The starting design is an 87-residue minibinder that lays its long first helix across a largely helical surface of the DNA replication complex GINS protein SLD5 from Polyphaga.

Target: MEDSINIEDFDNLDNEENEETEEVPLTAAEVIELMEEAWRNEKFAPDILPNKSEVVDCLLGQISYMEENLRNLKTADFQKSIHQLEVDRLRFLVSSYLRQRLQKIEAYTFIILRQEEQRLEQNEELYLTNSELEFARSYKESIEQHFDDILSFWPGLPSDEWRNDPVVPNINSFVFLKSKNEIEGVVIDDGTEEEEDLVDFKTGSQLIISYNSVANLVRSGEVQLI

Starting design: GKDDREEFLEKLMEEQEALSMIRREKNFLITIYKWLKKNNSSPEDWEMFFKLLEKFVEIHKVLLKKYGGAVKKELEEIVRELMEEFS

Structure prediction before any mutation:
Amino acid sequence: MEDSINIEDFDNLDNEENEETEEVPLTAAEVIELMEEAWRNEKFAPDILPNKSEVVDCLLGQISYMEENLRNLKTADFQKSIHQLEVDRLRFLVSSYLRQRLQKIEAYTFIILRQEEQRLEQNEELYLTNSELEFARSYKESIEQHFDDILSFWPGLPSDEWRNDPVVPNINSFVFLKSKNEIEGVVIDDGTEEEEDLVDFKTGSQLIISYNSVANLVRSGEVQLI
Amino acid sequence: GKDDREEFLEKLMEEQEALSMIRREKNFLITIYKWLKKNNSSPEDWEMFFKLLEKFVEIHKVLLKKYGGAVKKELEEIVRELMEEFS
């Protein structure tokens, strides 16, 4: 048995001297961190955020790799159980992220679809994946069919108030955030008179602020919701 | 990859669609119930309401048999919320 470890190789890995390109593939740990951040942002943002489908794809690939390795374990029930728990945790993380997005699509179906149409007309990137968009359209049709069925069954029911009052997210709600970087000149609209305050964020600052003031910073990844 | 994500998402969408539609119908029934009580509505209007409620109960029973786990717990919670409003 050999217990020796090459310390010099270990040192090179810890130095993080990857100073050139940002096109290097993500590590497994980085994918998990990105998925956790995407999940927290989606959970706490009142509106829907741009999809992180590439991160989801990477994590699902990692899960598949881990599941294949589990099938090759024959002897240590303890090690297999530990790794299965990690796989289960990662599957739960992906499910939680995707389910949160579906819940927002169902809650705000009409406004989300309208905003996607506007993005398409302006040649902007869409927030929904193709599958999510198909889901939203199908759900919108089912809502409309449901009302039509009820009105056919019960013609005297007042329907106009319910059809013409679309649900929109409250983007003025307050959120907790953590700044990743130093950010200067963030405009705060606190709902008072017309003067707008400017606030500077320091790296690592945690504060409560109106979501509308920081929505673009959440989308760009400069802040994270907590 | 991409095919795996689509397969994963299809399962979630089916479950979420079932929950969303039944939850929306529950909220609709509660709204109608309150409207009928407030307006001293006719026996004919109440008969129509009870027909909608029967349809809801039938759909809910089918979904309870189809789903287990977390989905079943949410389905049970939906009925509790509805019954609480009628009490």

Early in that helix, the binder's F8, L9 and L12 gather around the target's L98. Its middle passes the target's E106, F135 and Y139, and its far end joins the second helix around the target's W154. All structures and binding changes here are computed, not measured. Each mutant is compared with the baseline, the best design so far.

The first mutant carries E17Q, at a glutamate that grazes the target's F135. It is predicted to underperform the baseline. No reliable pose emerges, and so marginal a contact does not explain the loss.

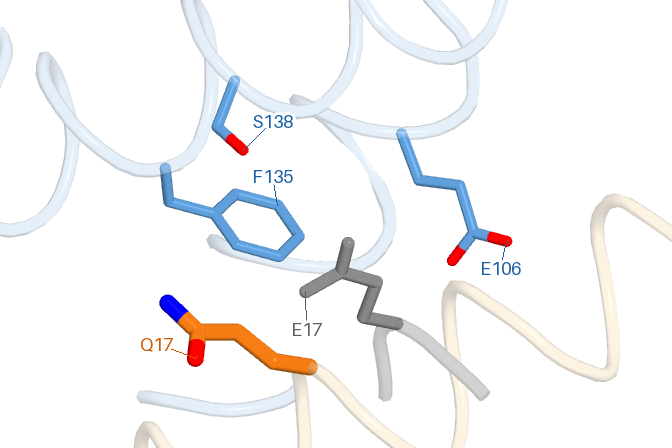
E17Q near the target's E106, F135 and S138, with the old side chain gray, the new one orange and target residues blue. The close-ups each come from a single predicted structure, whose polar contacts are dashed; only those that persist from model to model count as bonds in the text.

M13L and E15V replace a methionine lying against the target's L102, S131 and F135 and a glutamate salt-bridged to its R99. This mutant is modelled as the weaker binder and has no dependable pose. Valine cannot keep the charge pair, and leucine has less reach than methionine; either could matter.

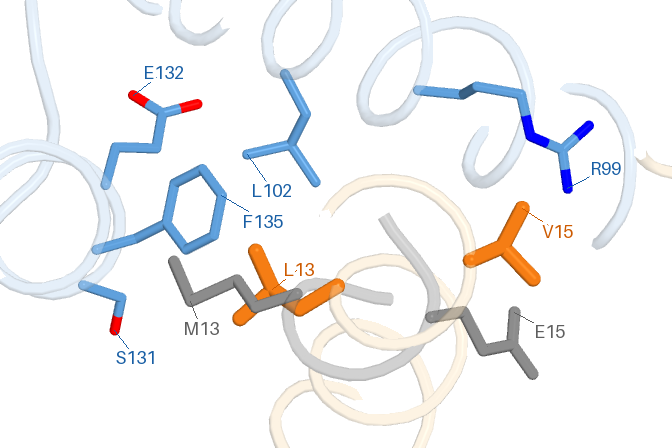
M13L and E15V with the target's R99, L102, S131, E132 and F135.

K2I replaces a lysine that only brushes the target's D57. The change is predicted to be neutral. Isoleucine brushes the same residue, suggesting that the lysine's charge contributes little.

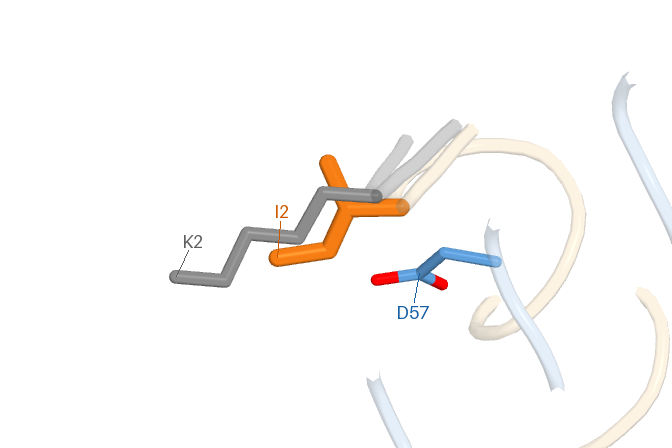
K2I beside the target's D57.

F8K and Q16H alter a ring seated among the target's L60, V94, S95 and L98, and a glutamine that touches its L102 and hydrogen-bonds to E106. The prediction is poorer binding, with no trustworthy pose. A charge in that mostly nonpolar patch is plausibly costly, though the histidine may share responsibility.

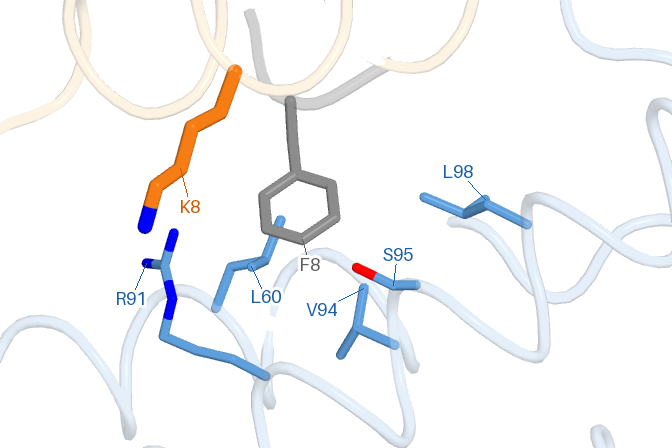
F8K, laid onto the earlier design's pose, with the target's L60, R91, V94, S95 and L98.

G1H adds a side chain at the binder's tip, which skims the target's D57. The mutant is expected to bind about as tightly as the baseline. Histidine reaches the target's G61, but a contact from a presumably mobile terminus seems worth little.

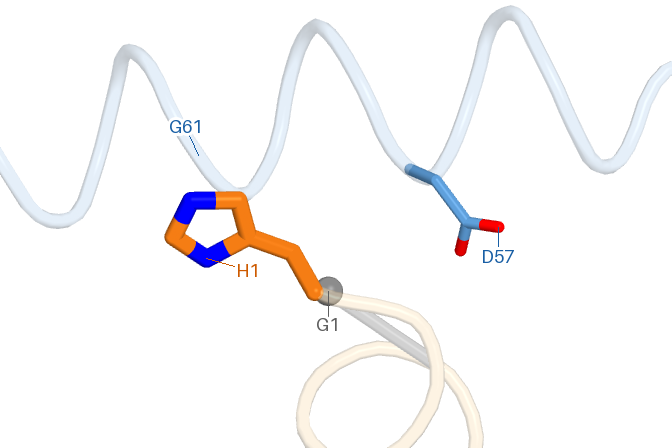
G1H with the target's D57 and G61.

L12I, at a leucine resting on the target's S95 and L98, is paired with E17Q beside its F135. The modelled interaction is reinforced, and the pair enters the baseline. I12 extends its contacts to the target's R99, while Q17 settles against F135. Since E17Q alone fares worse, the gain appears to depend on isoleucine, whose branching may fit this surface better.

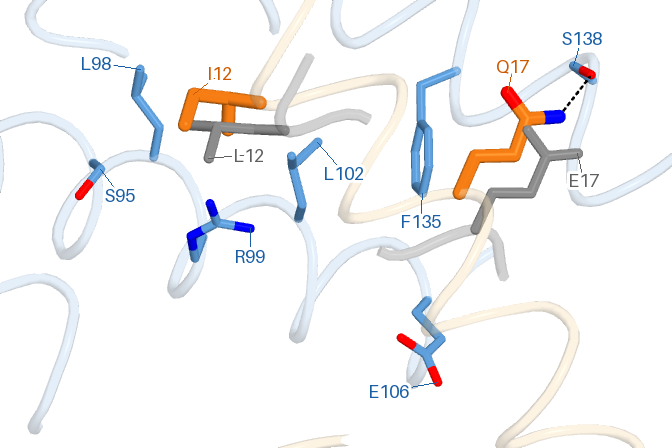
L12I and E17Q with the target's S95, L98, R99, L102, E106, F135 and S138.

S20A removes a hydroxyl that hydrogen-bonds to the target's E106, from a residue also touching its Y139. The mutant is predicted to outperform the baseline by a wide margin and takes its place. A20 keeps both neighbors and forms a backbone hydrogen bond to Y139, while the binder's Q16 trades its bond to E106 for contact with R99. Alanine favors helix formation and costs less to bury, which probably outweighs the lost polar bonds.

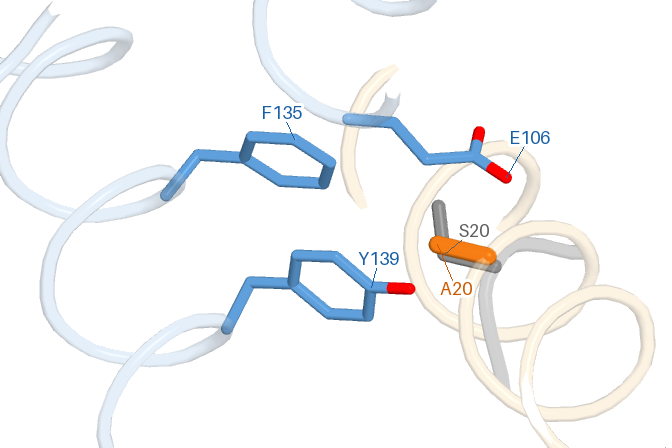
S20A with the target's E106, F135 and Y139.

A20W, F28Y, L36M and L52Y arrive together. The alanine sits against the target's E106 and Y139, the phenylalanine against H146, F147, I150 and W162, and both leucines against W154, with the binder's L52 also reaching I150 and F153. This mutant is computed to be much the weaker binder. W20 adds contacts, including a hydrogen bond to the target's E106, and M36 stays on W154, but Y28 loses I150 and W162 and Y52 loses F153. The larger rings may disturb the fit, though none can be singled out.

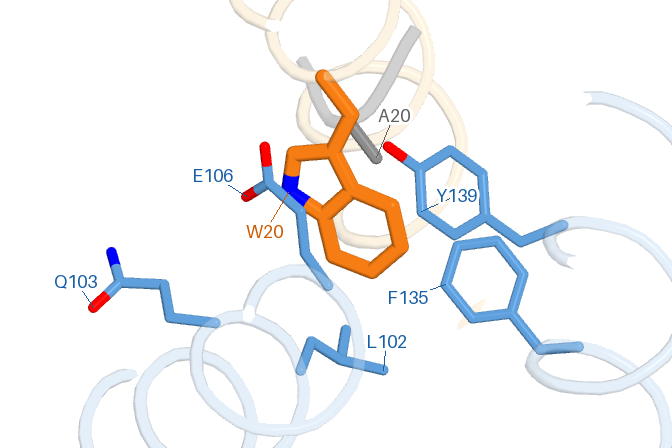
A20W with the target's L102, Q103, E106, F135 and Y139.

E25L and F28Y change a glutamate hydrogen-bonded to the target's H146 and the ring lying between H146 and W162. Together they are a predicted setback. L25 scarcely reaches the histidine, and Y28 gives up the target's F147 and W162. The missing polar bond or the added hydroxyl could be responsible.

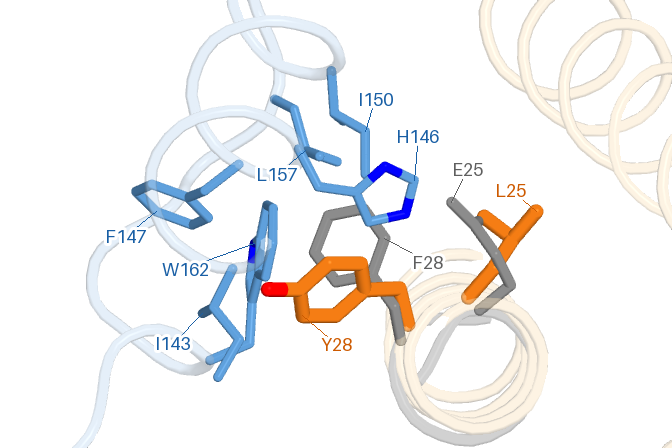
F28Y and E25L with the target's I143, H146, F147, I150, L157 and W162.

I12M, Q17V, A20H and E25Y span the helix, replacing residues that meet the target's L98, F135, Y139 and H146, respectively. The forecast is far poorer binding, without a credible pose. Histidine may crowd the space that suits alanine, but the other replacements leave the cause open.

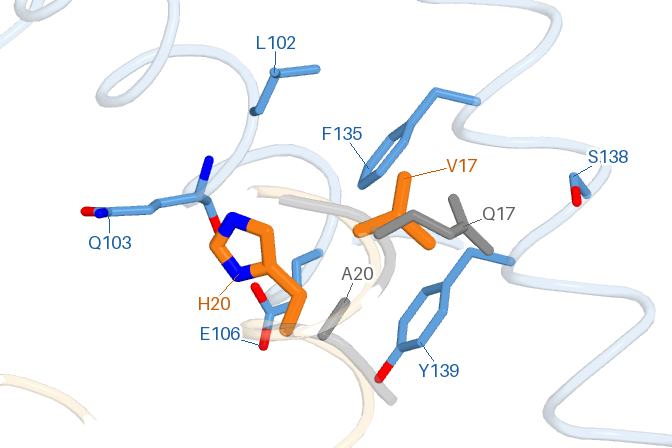
A20H and Q17V, laid onto the earlier design's pose, with the target's L102, Q103, E106, F135, S138 and Y139.

Another mutant combines K2I, L9I, M21E and E25Q. The lysine has no lasting contact, the leucine touches the target's L60, the methionine grazes Y139, and the glutamate bonds to H146. The mutant is expected to bind more tightly and becomes the baseline. I2 stays free, I9 keeps the target's L60, E21 lies along Y139 and S142, and Q25 touches H146 without the hydrogen bond. Fuller contact from E21 may help, although the gain belongs to the group.

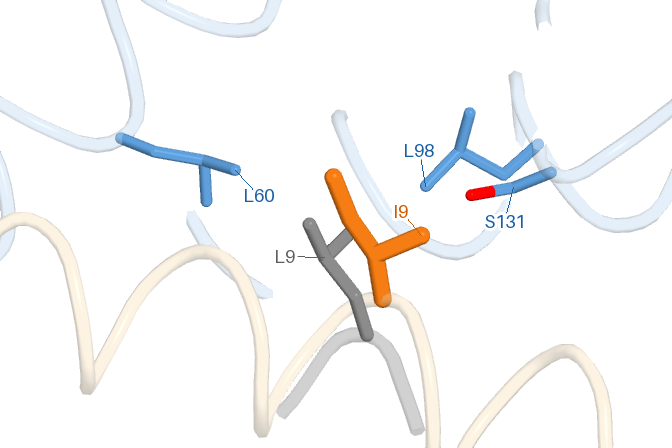
L9I with the target's L60, L98 and S131.

W35Y replaces a tryptophan lying on the target's P158 and E161, alongside E74D, which has no steady contact in the binder's third helix. The modelled interaction is undermined. Y35 shifts to the target's W154, G156 and L157, while D74 remains uninvolved. The smaller ring may cover this loop less well.

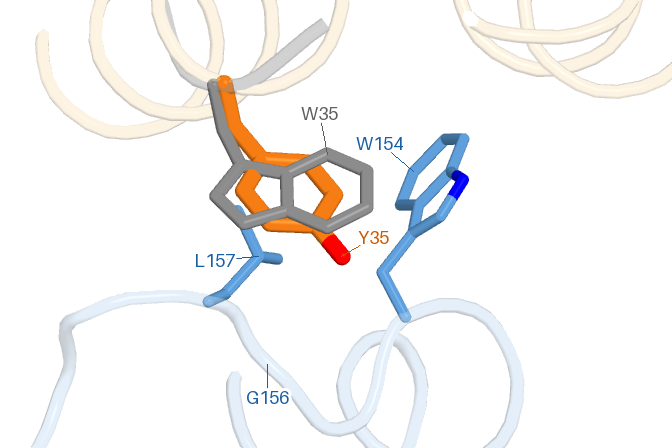
W35Y with the target's W154, G156 and L157, the old binder laid onto the new pose.

W35Y is next paired with R5P, at an arginine that touches the target's L60 and hydrogen-bonds to the backbone of D57. The mutant is predicted to underperform the baseline. P5 keeps L60 but cannot donate that bond, and Y35 again leaves the target's P158 and E161, so either replacement could contribute.

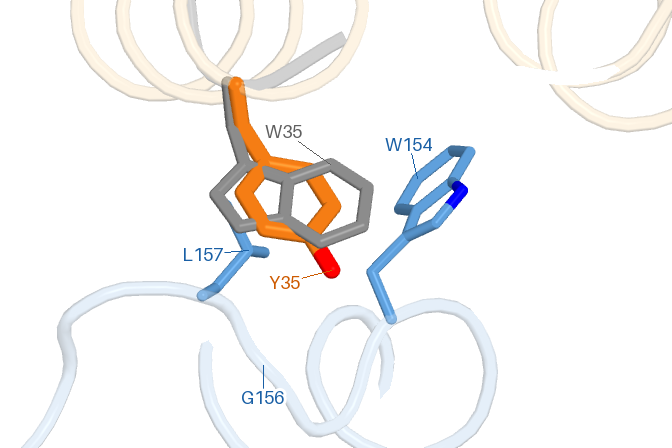
W35Y in the R5P mutant, near the target's W154, G156 and L157, with the old binder laid onto the new pose.

W35Y then accompanies H60E, at a second-helix histidine with no regular target contact. This mutant is computed to be the weaker binder. E60 makes no steady contact either, and Y35 shifts as before. The recurring pattern casts suspicion on the tyrosine, although it is not tested alone.

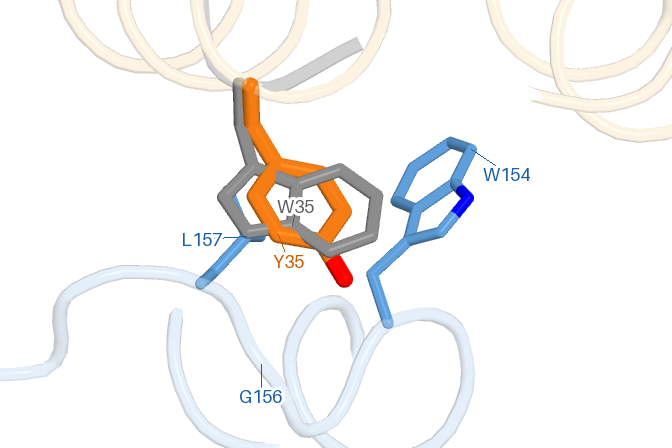
W35Y in the H60E mutant, near the target's W154, G156 and L157, with the old binder laid onto the new pose.

M48I, at a methionine resting on the target's F153 and W154, is combined with W35Y. The pair is a predicted setback. I48 keeps both aromatic partners and Y35 repeats its shift, while the binder's A20 loses its backbone bond to the target's Y139. The disturbance thus seems to travel along the interface.

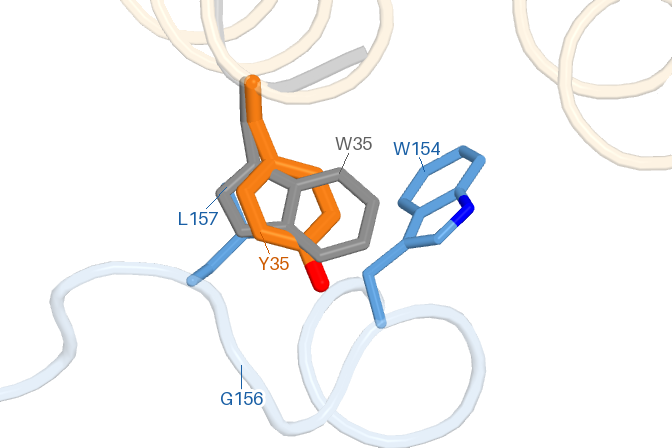
W35Y in the M48I mutant, near the target's W154, G156 and L157, with the old binder laid onto the new pose.

I12R and R24Q replace the isoleucine on the target's S95, L98 and R99, and an arginine that lies along its Y139 and I143 and hydrogen-bonds to H146. Predicted binding is far poorer, and no convincing pose is found. R12 would put a positive charge near the target's R99, while Q24 has less reach than arginine; both are plausible causes.

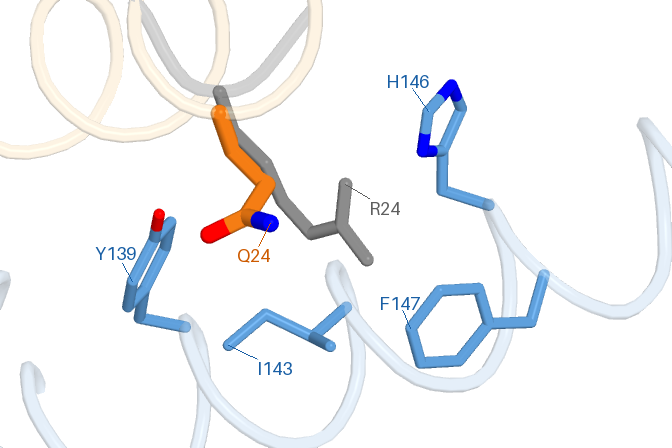
R24Q, laid onto the earlier design's pose, with the target's Y139, I143, H146 and F147.

D4M and F28E change an aspartate at the fringe of the target's S64 and the ring touching its H146, I150 and W162. The mutant is expected to bind about as tightly as the baseline, which is retained. M4 skims the target's S64 and E67, and E28 keeps only I150. New packing elsewhere, including the binder's M13 and A20 on the target's F135, may compensate for the missing ring.

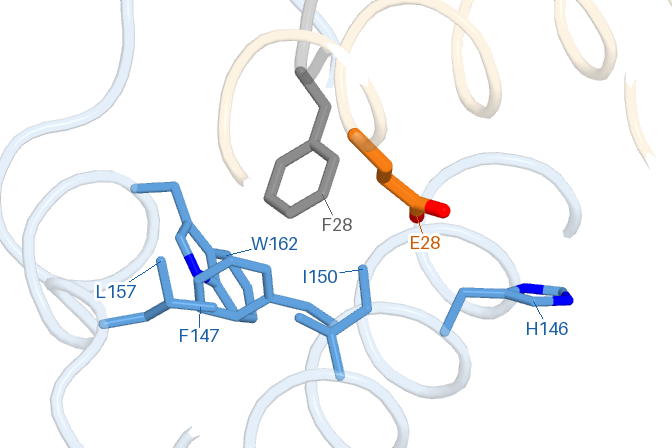
F28E with the target's H146, F147, I150, L157 and W162.

M48I alone changes the methionine against the target's F153 and W154. The modelled interaction is undermined. I48 retains both partners, so the local contacts do not explain the result, but the binder's Q16 and A20 lose their hydrogen bonds to the target's R99 and Y139. A stiffer, branched side chain may alter how the helices sit.

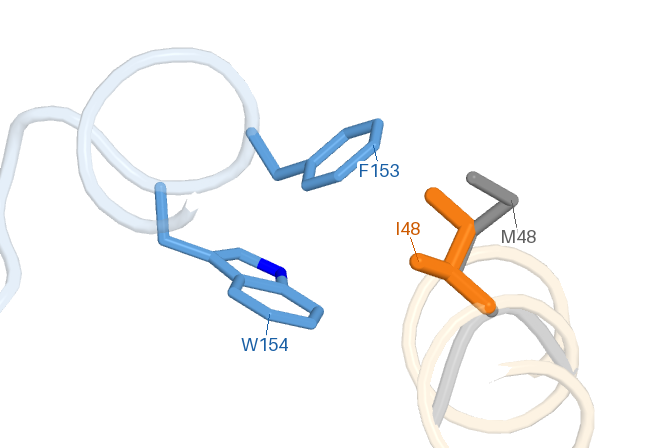
M48I with the target's F153 and W154, the old binder laid onto the new pose.

The best design overall carries K2I, L9I, L12I, E17Q, S20A, M21E and E25Q. It has a confidently modelled interface and is predicted to bind far better than the start.

Final design: GIDDREEFIEKIMEEQQALAEIRRQKNFLITIYKWLKKNNSSPEDWEMFFKLLEKFVEIHKVLLKKYGGAVKKELEEIVRELMEEFS

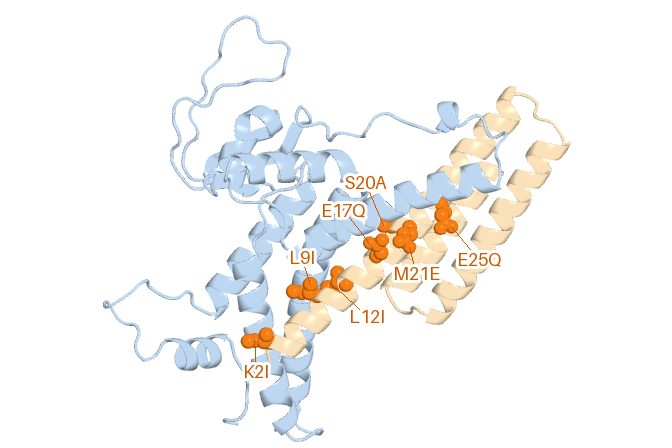
The whole final complex, with the target pale blue, the binder pale orange and side chains that differ from the start as orange spheres.

For this target, the predictions favor a long helix with nonpolar side chains at binder positions 8, 9, 12 and 13, covering the target's surface from L60 to L102, with isoleucine preferred at 12. The clearest preference is alanine at binder position 20, against the target's E106 and Y139. Polar residues flank this packing: the binder's E15 and Q16 engage the target's R99, R23 pairs with E106, Q17 bonds to S138, and R24 bonds to H146. At the far end, the predictions favor keeping the binder's W35 on the target's P158 and its M48 on F153 and W154, supported by the binder's I32 and L52.

Binder positions 1 and 2 appear tolerant, and the ring at 28 may be dispensable. Isoleucine at 48 is disfavored on its own. On evidence from combined replacements, the predictions also argue against positive charge at 8 or 12, large rings at 20, losing the glutamate at 15, and tyrosine at 28 or 35.